The target was a polyketide cyclase from Streptomyces, possibly a single domain of it: MAQAYWSSVFTSSADETWAVVRRFNGLPDWHPGIRASEIIEGGGGDGLIPGAVRLLTGVDGSIYRERLVGLDDAGRKLSYEIVEAPLPVCGHRSTLHVQPVADTGGAFLSRHAAFDPAEGTTAGEAATFLEAAYAPALAGLHTLLA

The starting design was a 69-residue minibinder: MAKRKYTLAELTRIIQTSNEALANGDFELIDRLARQLENAPDDEYSRVARRHLKYAAERARRRRRRRRR

Structure prediction before any mutation:
Amino acid sequence: MAQAYWSSVFTSSADETWAVVRRFNGLPDWHPGIRASEIIEGGGGDGLIPGAVRLLTGVDGSIYRERLVGLDDAGRKLSYEIVEAPLPVCGHRSTLHVQPVADTGGAFLSRHAAFDPAEGTTAGEAATFLEAAYAPALAGLHTLLA
Amino acid sequence: MAKRKYTLAELTRIIQTSNEALANGDFELIDRLARQLENAPDDEYSRVARRHLKYAAERARRRRRRRRR
């Protein structure tokens, strides 16, 4: 079991940050590498019920299928897993967590991922690619919430 | 012109090198790596790496503009 972790601090409040991040089908609004998102399975239409599967189409033609595992509005946590992606991982599950920064009024966003490397890859290779795929989303979120 | 196929290990090193270069302010290296991956074939892992390098290069260009002020 390999792990990856990143975090970032935002000047927007926890509620403002969470309002963007909680929208499972809204990833194109803040991930510049993703052109489209469509809920193709479950989710009650808006994709906010666990079991929802989002089909992500990258601007480069890449395809991701990811399932919502949990959405906890009170705790500002969202968990998802990869069903299919062009990344050297399997058994992937990630949790996004938004917490208030009381001193500033801003927010702390973290993502913890647990996964196994795909057959024939090292944990370091898998982690590197997972983080590379996500880094543009973080930059996009900062731009949107600025 | 024939595109060079990269192994996963090579792409990993390129990504890791770009992350270190951005942290160290070596923006010329980031631009060079980004251009290198423009010629990579259109396979799944090369796409991820290429996208990452485009992002790193854009960040590097923004940091250079701030330093000129």
């Amino acid at each position: 079991m390999a792990q990856a972790y990143w975090s970032s601090v935002f000047t927007s409040s926890a509620d403002e940050t969470w309002a963007v991040v909680r929208r499972f089908n809204g990833l194109p609004d803040w991930h510049p590498g993703i052109r489209a998102s469509e809920i193709i399975e479950g989710g009650g239409g808006d994709g906010l019920i666990p079991g929802a599967v989002r089909l992500l189409t990258g601007v480069d033609g890449s395809i991701y299928r990811e399932r919502l595992v949990g959405l906890d509005d009170a705790g500002r946590k969202l968990s998802y897993e990869i069903v299919e992606a062009p990344l050297p991982v399997c058994g992937h599950r990630s949790t996004l967590h938004v917490q208030p920064v009381a001193d500033t009024g801003g927010a702390f966003l973290s993502r913890h991922a647990a996964f196994d490397p795909a057959e024939g890859t090292t944990a370091g290779e898998a982690a590197t690619f997972l983080e590379a795929a996500y880094a543009p989303a973080l930059a996009g979120l900062h731009t949107l919430l600025a | 012109m024939a595109k060079r196929k990269y192994t996963l290990a090579e792409l990993t090193r390129i990504i890791q090198t770009s992350n270190e270069a951005l942290a160290n302010g070596d923006f010329e290296l980031i631009d060079r790596l980004a251009r290198q991956l423009e010629n990579a074939p259109d396979d799944e892992y090369s796409r991820v790496a290429r996208r990452h390098l485009k992002y790193a290069a854009e960040r590097a260009r923004r940091r250079r503009r701030r330093r000129r002020r």

The site centred on a target helix running through E125, T128, F129, A132, A133, A135, P136 and A139. Beside it lay a nonpolar loop segment, P86 to P88, and a more polar edge around D60 and Y64. The binder met this surface with helix 1 (L8, L11, T12, I15, Q16) and helix 3 (E44, Y45, R47, V48, R51, H52, Y55).

Each trial mutated the best design so far, called the parent. All structures and all effects on binding came from computation, not experiment.

## Trial 1: position 11

L11->M, in helix 1, was predicted to be very harmful. The leucine had rested against target F129, whereas the mutant could not be placed reliably on the target. Methionine is also nonpolar but longer and more flexible, so the shape of leucine may have mattered.

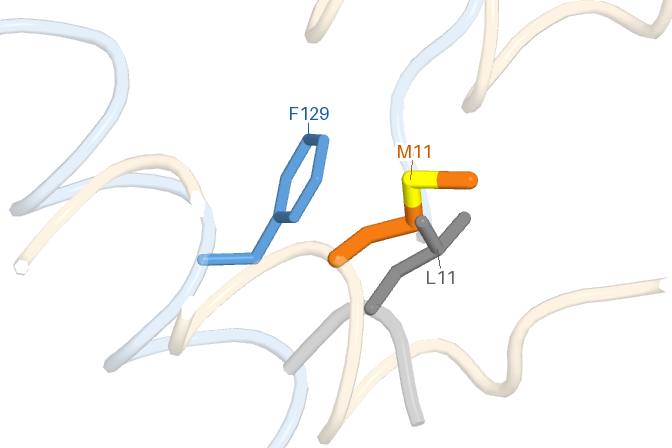
L11->M beside target F129, with the old side chain in gray, the new one in orange and the target in blue. Here and below, any dashes link polar atoms that lie close in one sampled model; the discussion ignores those that don't recur across predictions.

## Trial 2: position 8

L8->K, near the start of helix 1, was predicted to be harmless, but brought no gain and was not kept. Leucine had touched target P88, T121, E125 and F129. Lysine still lay against F129 and formed hydrogen bonds to T121 and the backbone of G120, which may have offset the lost packing.

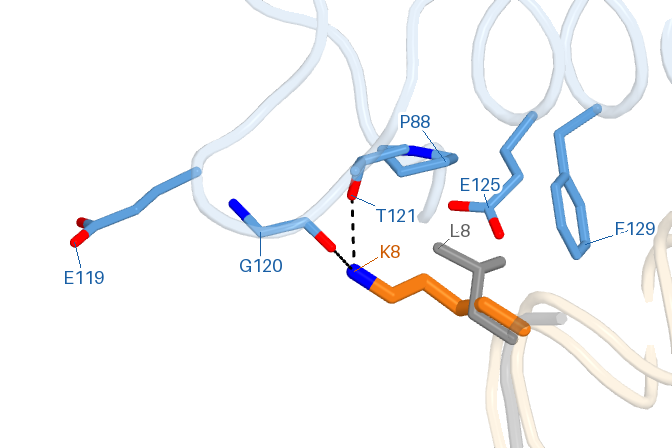
L8->K with target P88, G120, T121, E125 and F129.

## Trial 3: position 44

Predicted binding was essentially unchanged by E44->Q in helix 3, and the parent stayed. Both side chains leaned on target P86, suggesting that this contact did not need a negative charge.

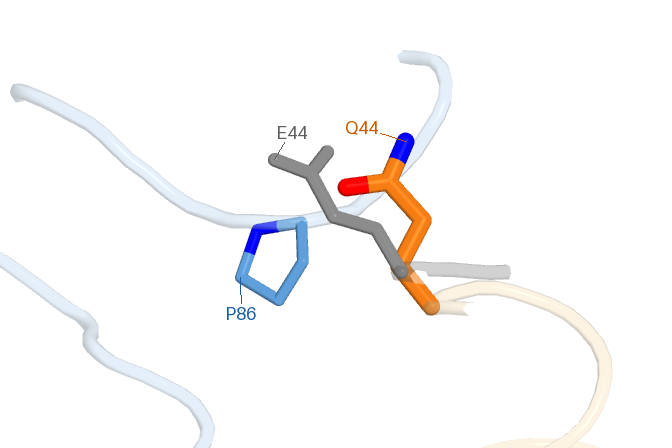
E44->Q next to target P86.

## Trial 4: positions 15, 44 and 55

Together, I15->R, E44->K and Y55->F gave a far poorer predicted binder, with no dependable binding mode. In the parent, I15 covered target T128, F129 and A132, E44 met P86, and Y55 lay over A135, P136 and A139. Forcing a charged arginine onto the nonpolar centre was a plausible cause, although no mutation was isolated.

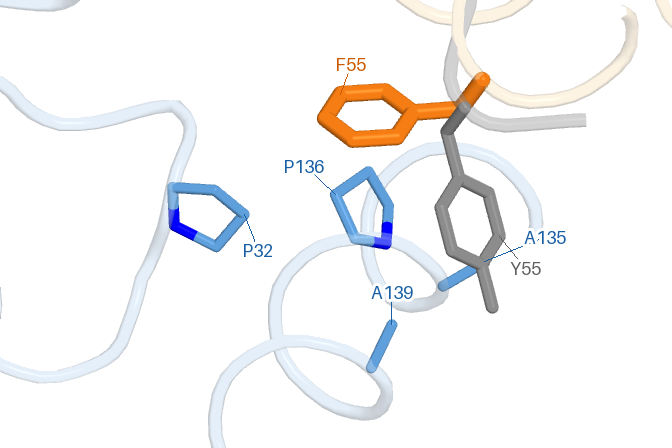
Y55->F with target P32, A135, P136 and A139.

## Trial 5: position 45

The helix 3 mutation Y45->E was predicted to be severely harmful. Tyrosine had spanned target P86, L87, P88 and F129, and without it the position of the binder became uncertain. A smaller, charged glutamate probably could not replace a broad ring on this hydrophobic patch.

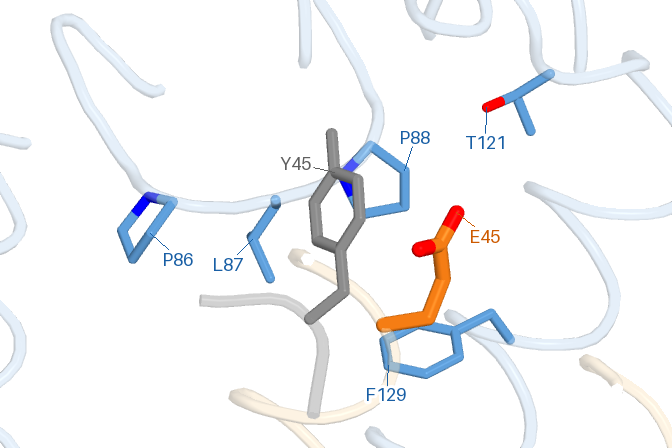
Y45->E among target P86, L87, P88 and F129.

## Trial 6: positions 11, 12 and 55

A much poorer predicted binder resulted from L11->F, T12->A and Y55->S. L11 had contacted target F129, T12 had met E125 and T128, and Y55 had covered A135, P136 and A139. No trustworthy complex emerged. Crowding at position 11 or lost surface at 12 and 55 could each have contributed.

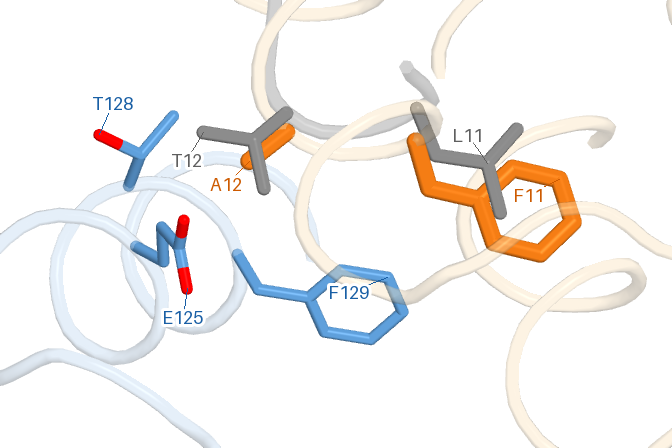
T12->A and L11->F facing target E125, T128 and F129.

## Trial 7: position 55

On its own, Y55->R in helix 3 was predicted to be strongly harmful and left the binder without a well-defined placement. The target's A135, P136 and A139 offer no side chain to pair with a charge, so they likely suited the aromatic ring better than arginine.

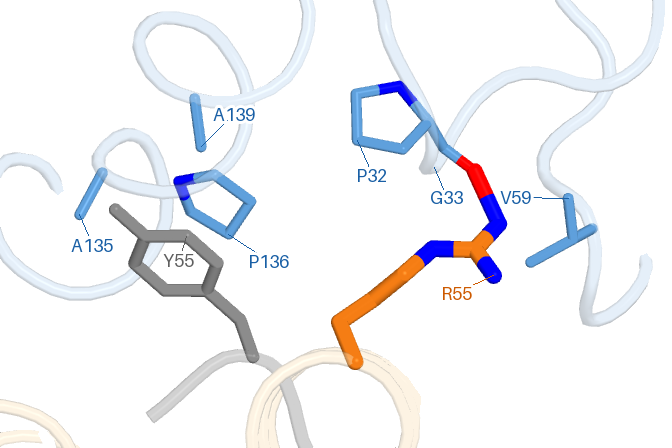
Y55->R near target P32, V59, A135, P136 and A139.

## Trial 8: positions 44 and 51

E44->P and R51->Q, both in helix 3, were jointly predicted to be helpful, and this design became the parent. Proline kept the contact with target P86. Glutamine gave up arginine's salt bridge to target D60 and hydrogen bond to Y64, resting instead against V59 and D60.

Contacts also shifted elsewhere. Binder N19 gained a hydrogen bond to the backbone of target A132, H52 reached A133, and T12 exchanged E125 for F129, while L11 left F129 and I15 left T128. The benefit may have come from this reseating, but neither mutation could be credited alone.

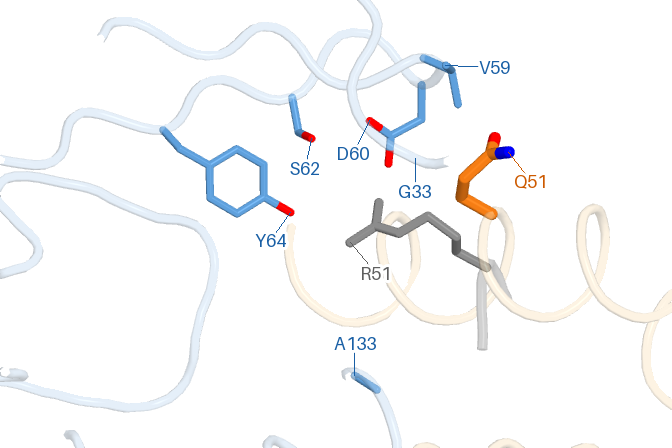
R51->Q with target V59, D60, Y64 and A133.

## Trial 9: positions 9 and 16

The helix 1 pair A9->L and Q16->G made a far poorer predicted binder that could not be positioned with confidence. A9 had only grazed target E125, and Q16 had only grazed T128 and A132, so lost contacts explained little. Glycine may have destabilized the helix, though the larger leucine could also have interfered.

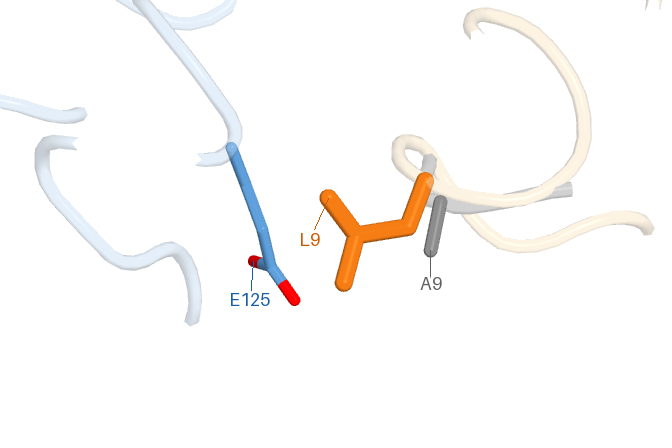
A9->L near target E125, with the variant superimposed on the parent's pose.

## Trial 10: positions 15, 45 and 47

Combining I15->L, Y45->V and R47->A was predicted to be very harmful. In the parent, I15 touched target F129 and A132, Y45 covered P86 to P88, and R47 lay against D60. The mutant had no reliable bound arrangement. Shorter side chains at 45 and 47 probably removed packing, and the altered branching at 15 may have added to the loss.

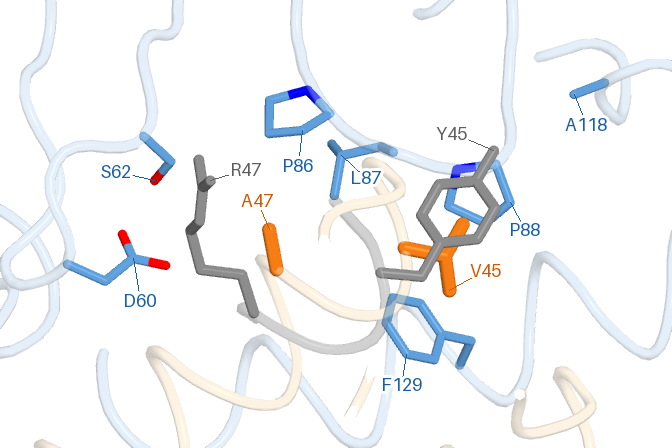
Y45->V and R47->A with target D60, P86, L87, P88 and F129.

## Trial 11: position 15

I15->M, in helix 1, produced a better predicted binder and was carried forward. Methionine retained target F129 and A132 and extended to A133, while binder Y45 regained a contact with F129. The longer, unbranched chain seemed to fit the shallow surface formed by the alanines.

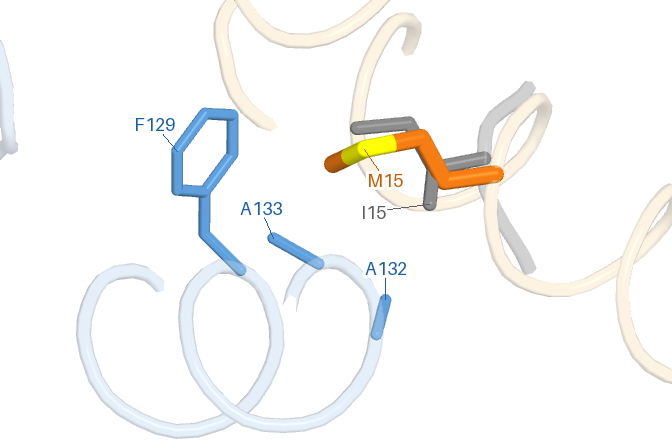
I15->M against target F129, A132 and A133.

## Trial 12: position 15

M15->L was predicted to be highly harmful, so methionine stayed. Leucine touched the same target residues, F129, A132 and A133, and the contacts therefore did not explain the result. Because isoleucine had been workable here, the particular location of leucine's branch may have fitted poorly.

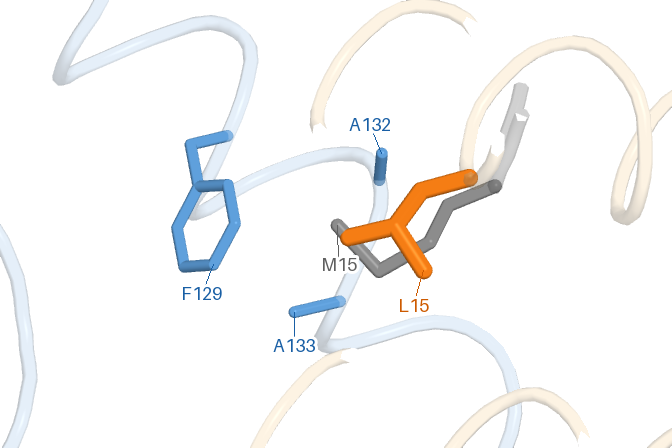
M15->L against target F129, A132 and A133.

## Trial 13: position 48

In helix 3, V48->I was predicted to be helpful and entered the parent. Both residues contacted target F129, and the only change in contacts was that binder Q51 left target D60. The extra carbon of isoleucine may have filled the space beside the ring more snugly.

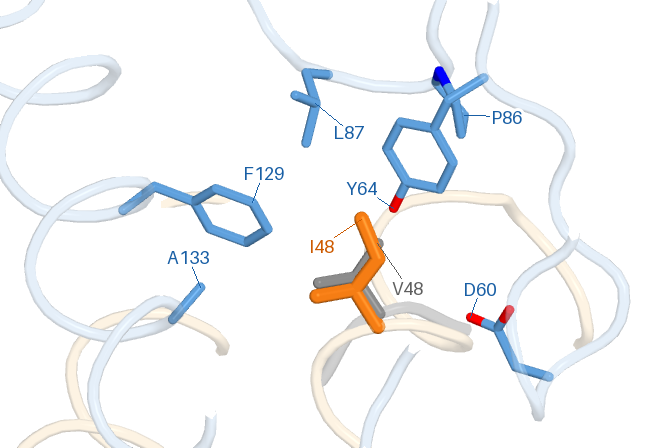
V48->I with target Y64, L87, F129 and A133.

## Trial 14: positions 8, 15 and 51

With L8->F, M15->L and Q51->R, the design was a much poorer predicted binder. F8 kept leucine's partners, L15 exchanged target A133 for T128, and R51 restored the salt bridge to target D60.

The wider interface reverted toward the starting pattern. Binder L11 returned to target F129, T12 moved from F129 to E125, and Q16 again bonded to T128, while the N19 hydrogen bond and the H52 contact with A133 disappeared. M15->L was a likely contributor given trial 12, and the recovered polar bonds did not rescue the combination.

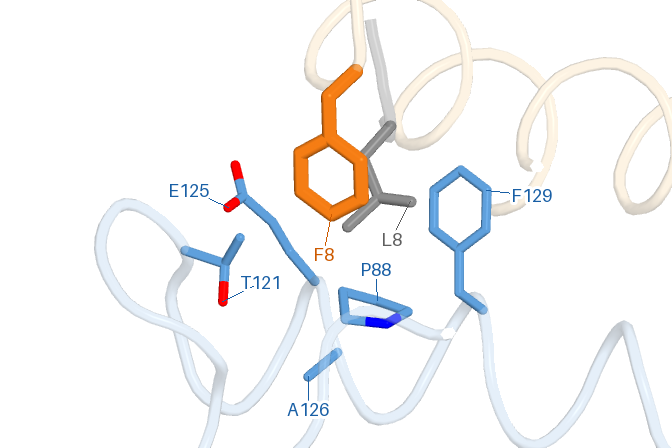
L8->F among target P88, T121, E125 and F129.

## Trial 15: position 59

R59->Q, farther along helix 3, was predicted to be harmless but no improvement, and arginine was retained. Arginine had merely brushed target A139 and glutamine made no lasting contact, so there was apparently little to lose.

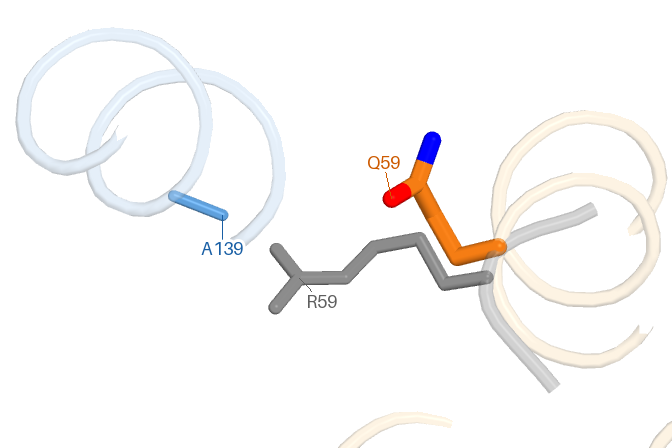
R59->Q near target A139.

## Trial 16: positions 16, 47 and 48

Q16->E, R47->N and I48->D were together predicted to be severely harmful, and no convincing complex was obtained. Q16 had lightly touched target T128 and A132, R47 had met D60, and I48 had pressed on F129. Burying aspartate beside that ring was probably costly, and the added negative charge may have been unwelcome near target D60. These effects were not separated.

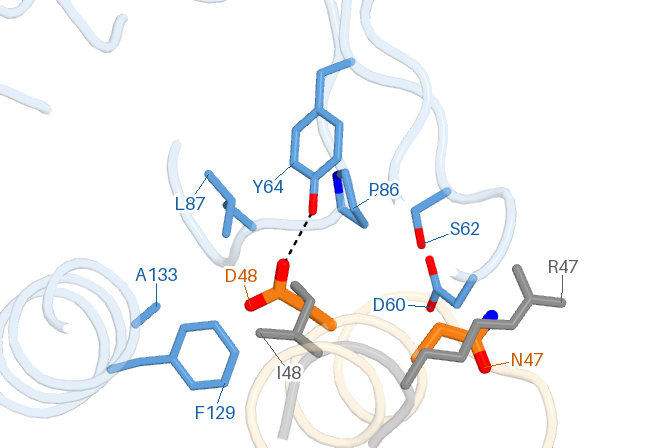
I48->D and R47->N with target D60, Y64, L87 and F129.

## Trial 17: positions 23, 41 and 56

A23->P in helix 1, P41->T in a loop and A56->F in helix 3 yielded a better predicted binder, which became the parent. None of the original residues had a persistent target contact, and neither did P23 or T41. F56, however, reached target A135 and P136, and binder N19 also gained A135. The new aromatic packing was a plausible explanation, but it was not tested alone.

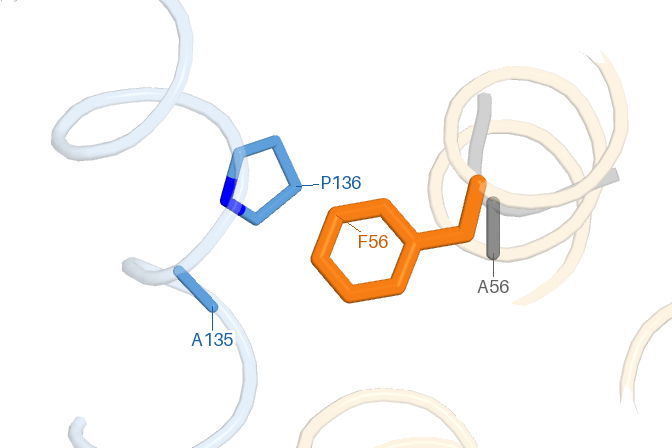
A56->F beside target A135 and P136.

## Trial 18: position 27

F27->Y, in helix 2, was predicted to be neutral and was not adopted. Neither ring engaged the target steadily, consistent with the added hydroxyl making little difference.

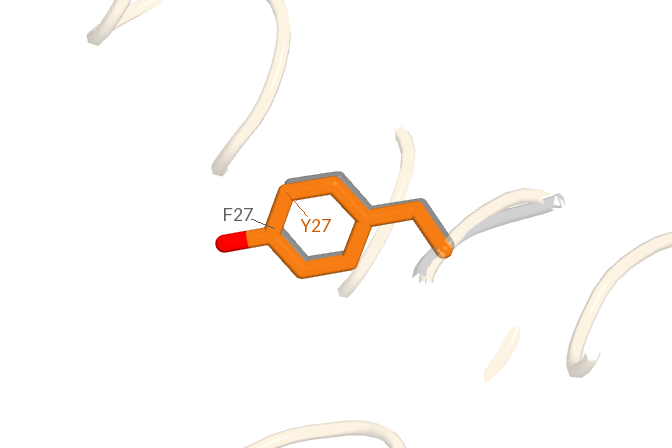
F27->Y, with no target residue close enough to be drawn.

## The final design

The best design was that of trial 17: MAKRKYTLAELTRIMQTSNEALPNGDFELIDRLARQLENATDDPYSRIARQHLKYFAERARRRRRRRRR

It carried I15->M, A23->P, P41->T, E44->P, V48->I, R51->Q and A56->F, and was a far better predicted binder than the starting design. In its confidently modelled interface, binder L8, T12, M15, Y45 and I48 surrounded target F129, while H52, Y55 and F56 gathered around target P136. Binder R59 now formed a hydrogen bond to target T143.

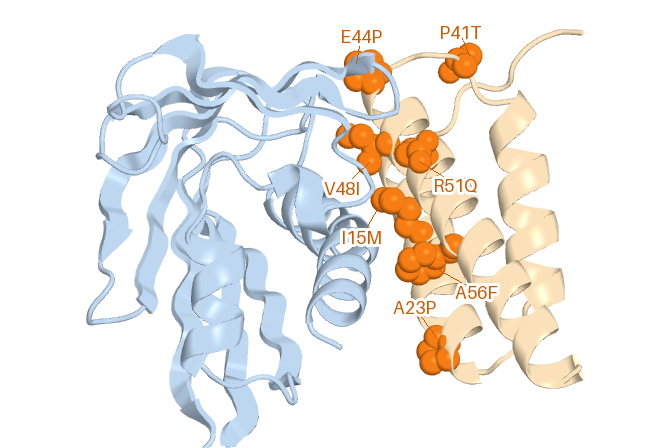
The final complex, with the target in pale blue, the binder in pale orange and side chains that differ from the start as orange spheres.

## What the predictions favored

The predictions favored closely fitted nonpolar side chains around target F129: methionine at binder position 15, isoleucine at 48, and tyrosine at 45 to cover the target's P86 to P88 loop. They also favored tyrosine over arginine at 55, and possibly phenylalanine at 56, against target P136. Proline at 44 and glutamine at 51 were preferred as a pair, accompanied by a hydrogen bond from binder N19 to the target backbone, even at the cost of a salt bridge. Positions 8, 27, 44 and 59 each tolerated a polar replacement.

The predictions argued against glutamate at 45 and arginine at 55 and, less directly, against charge at 15 or 48 and glycine within helix 1. Hydrophobicity alone was not enough: leucine at 15, and methionine at 11 in the starting design, each sharply weakened predicted binding.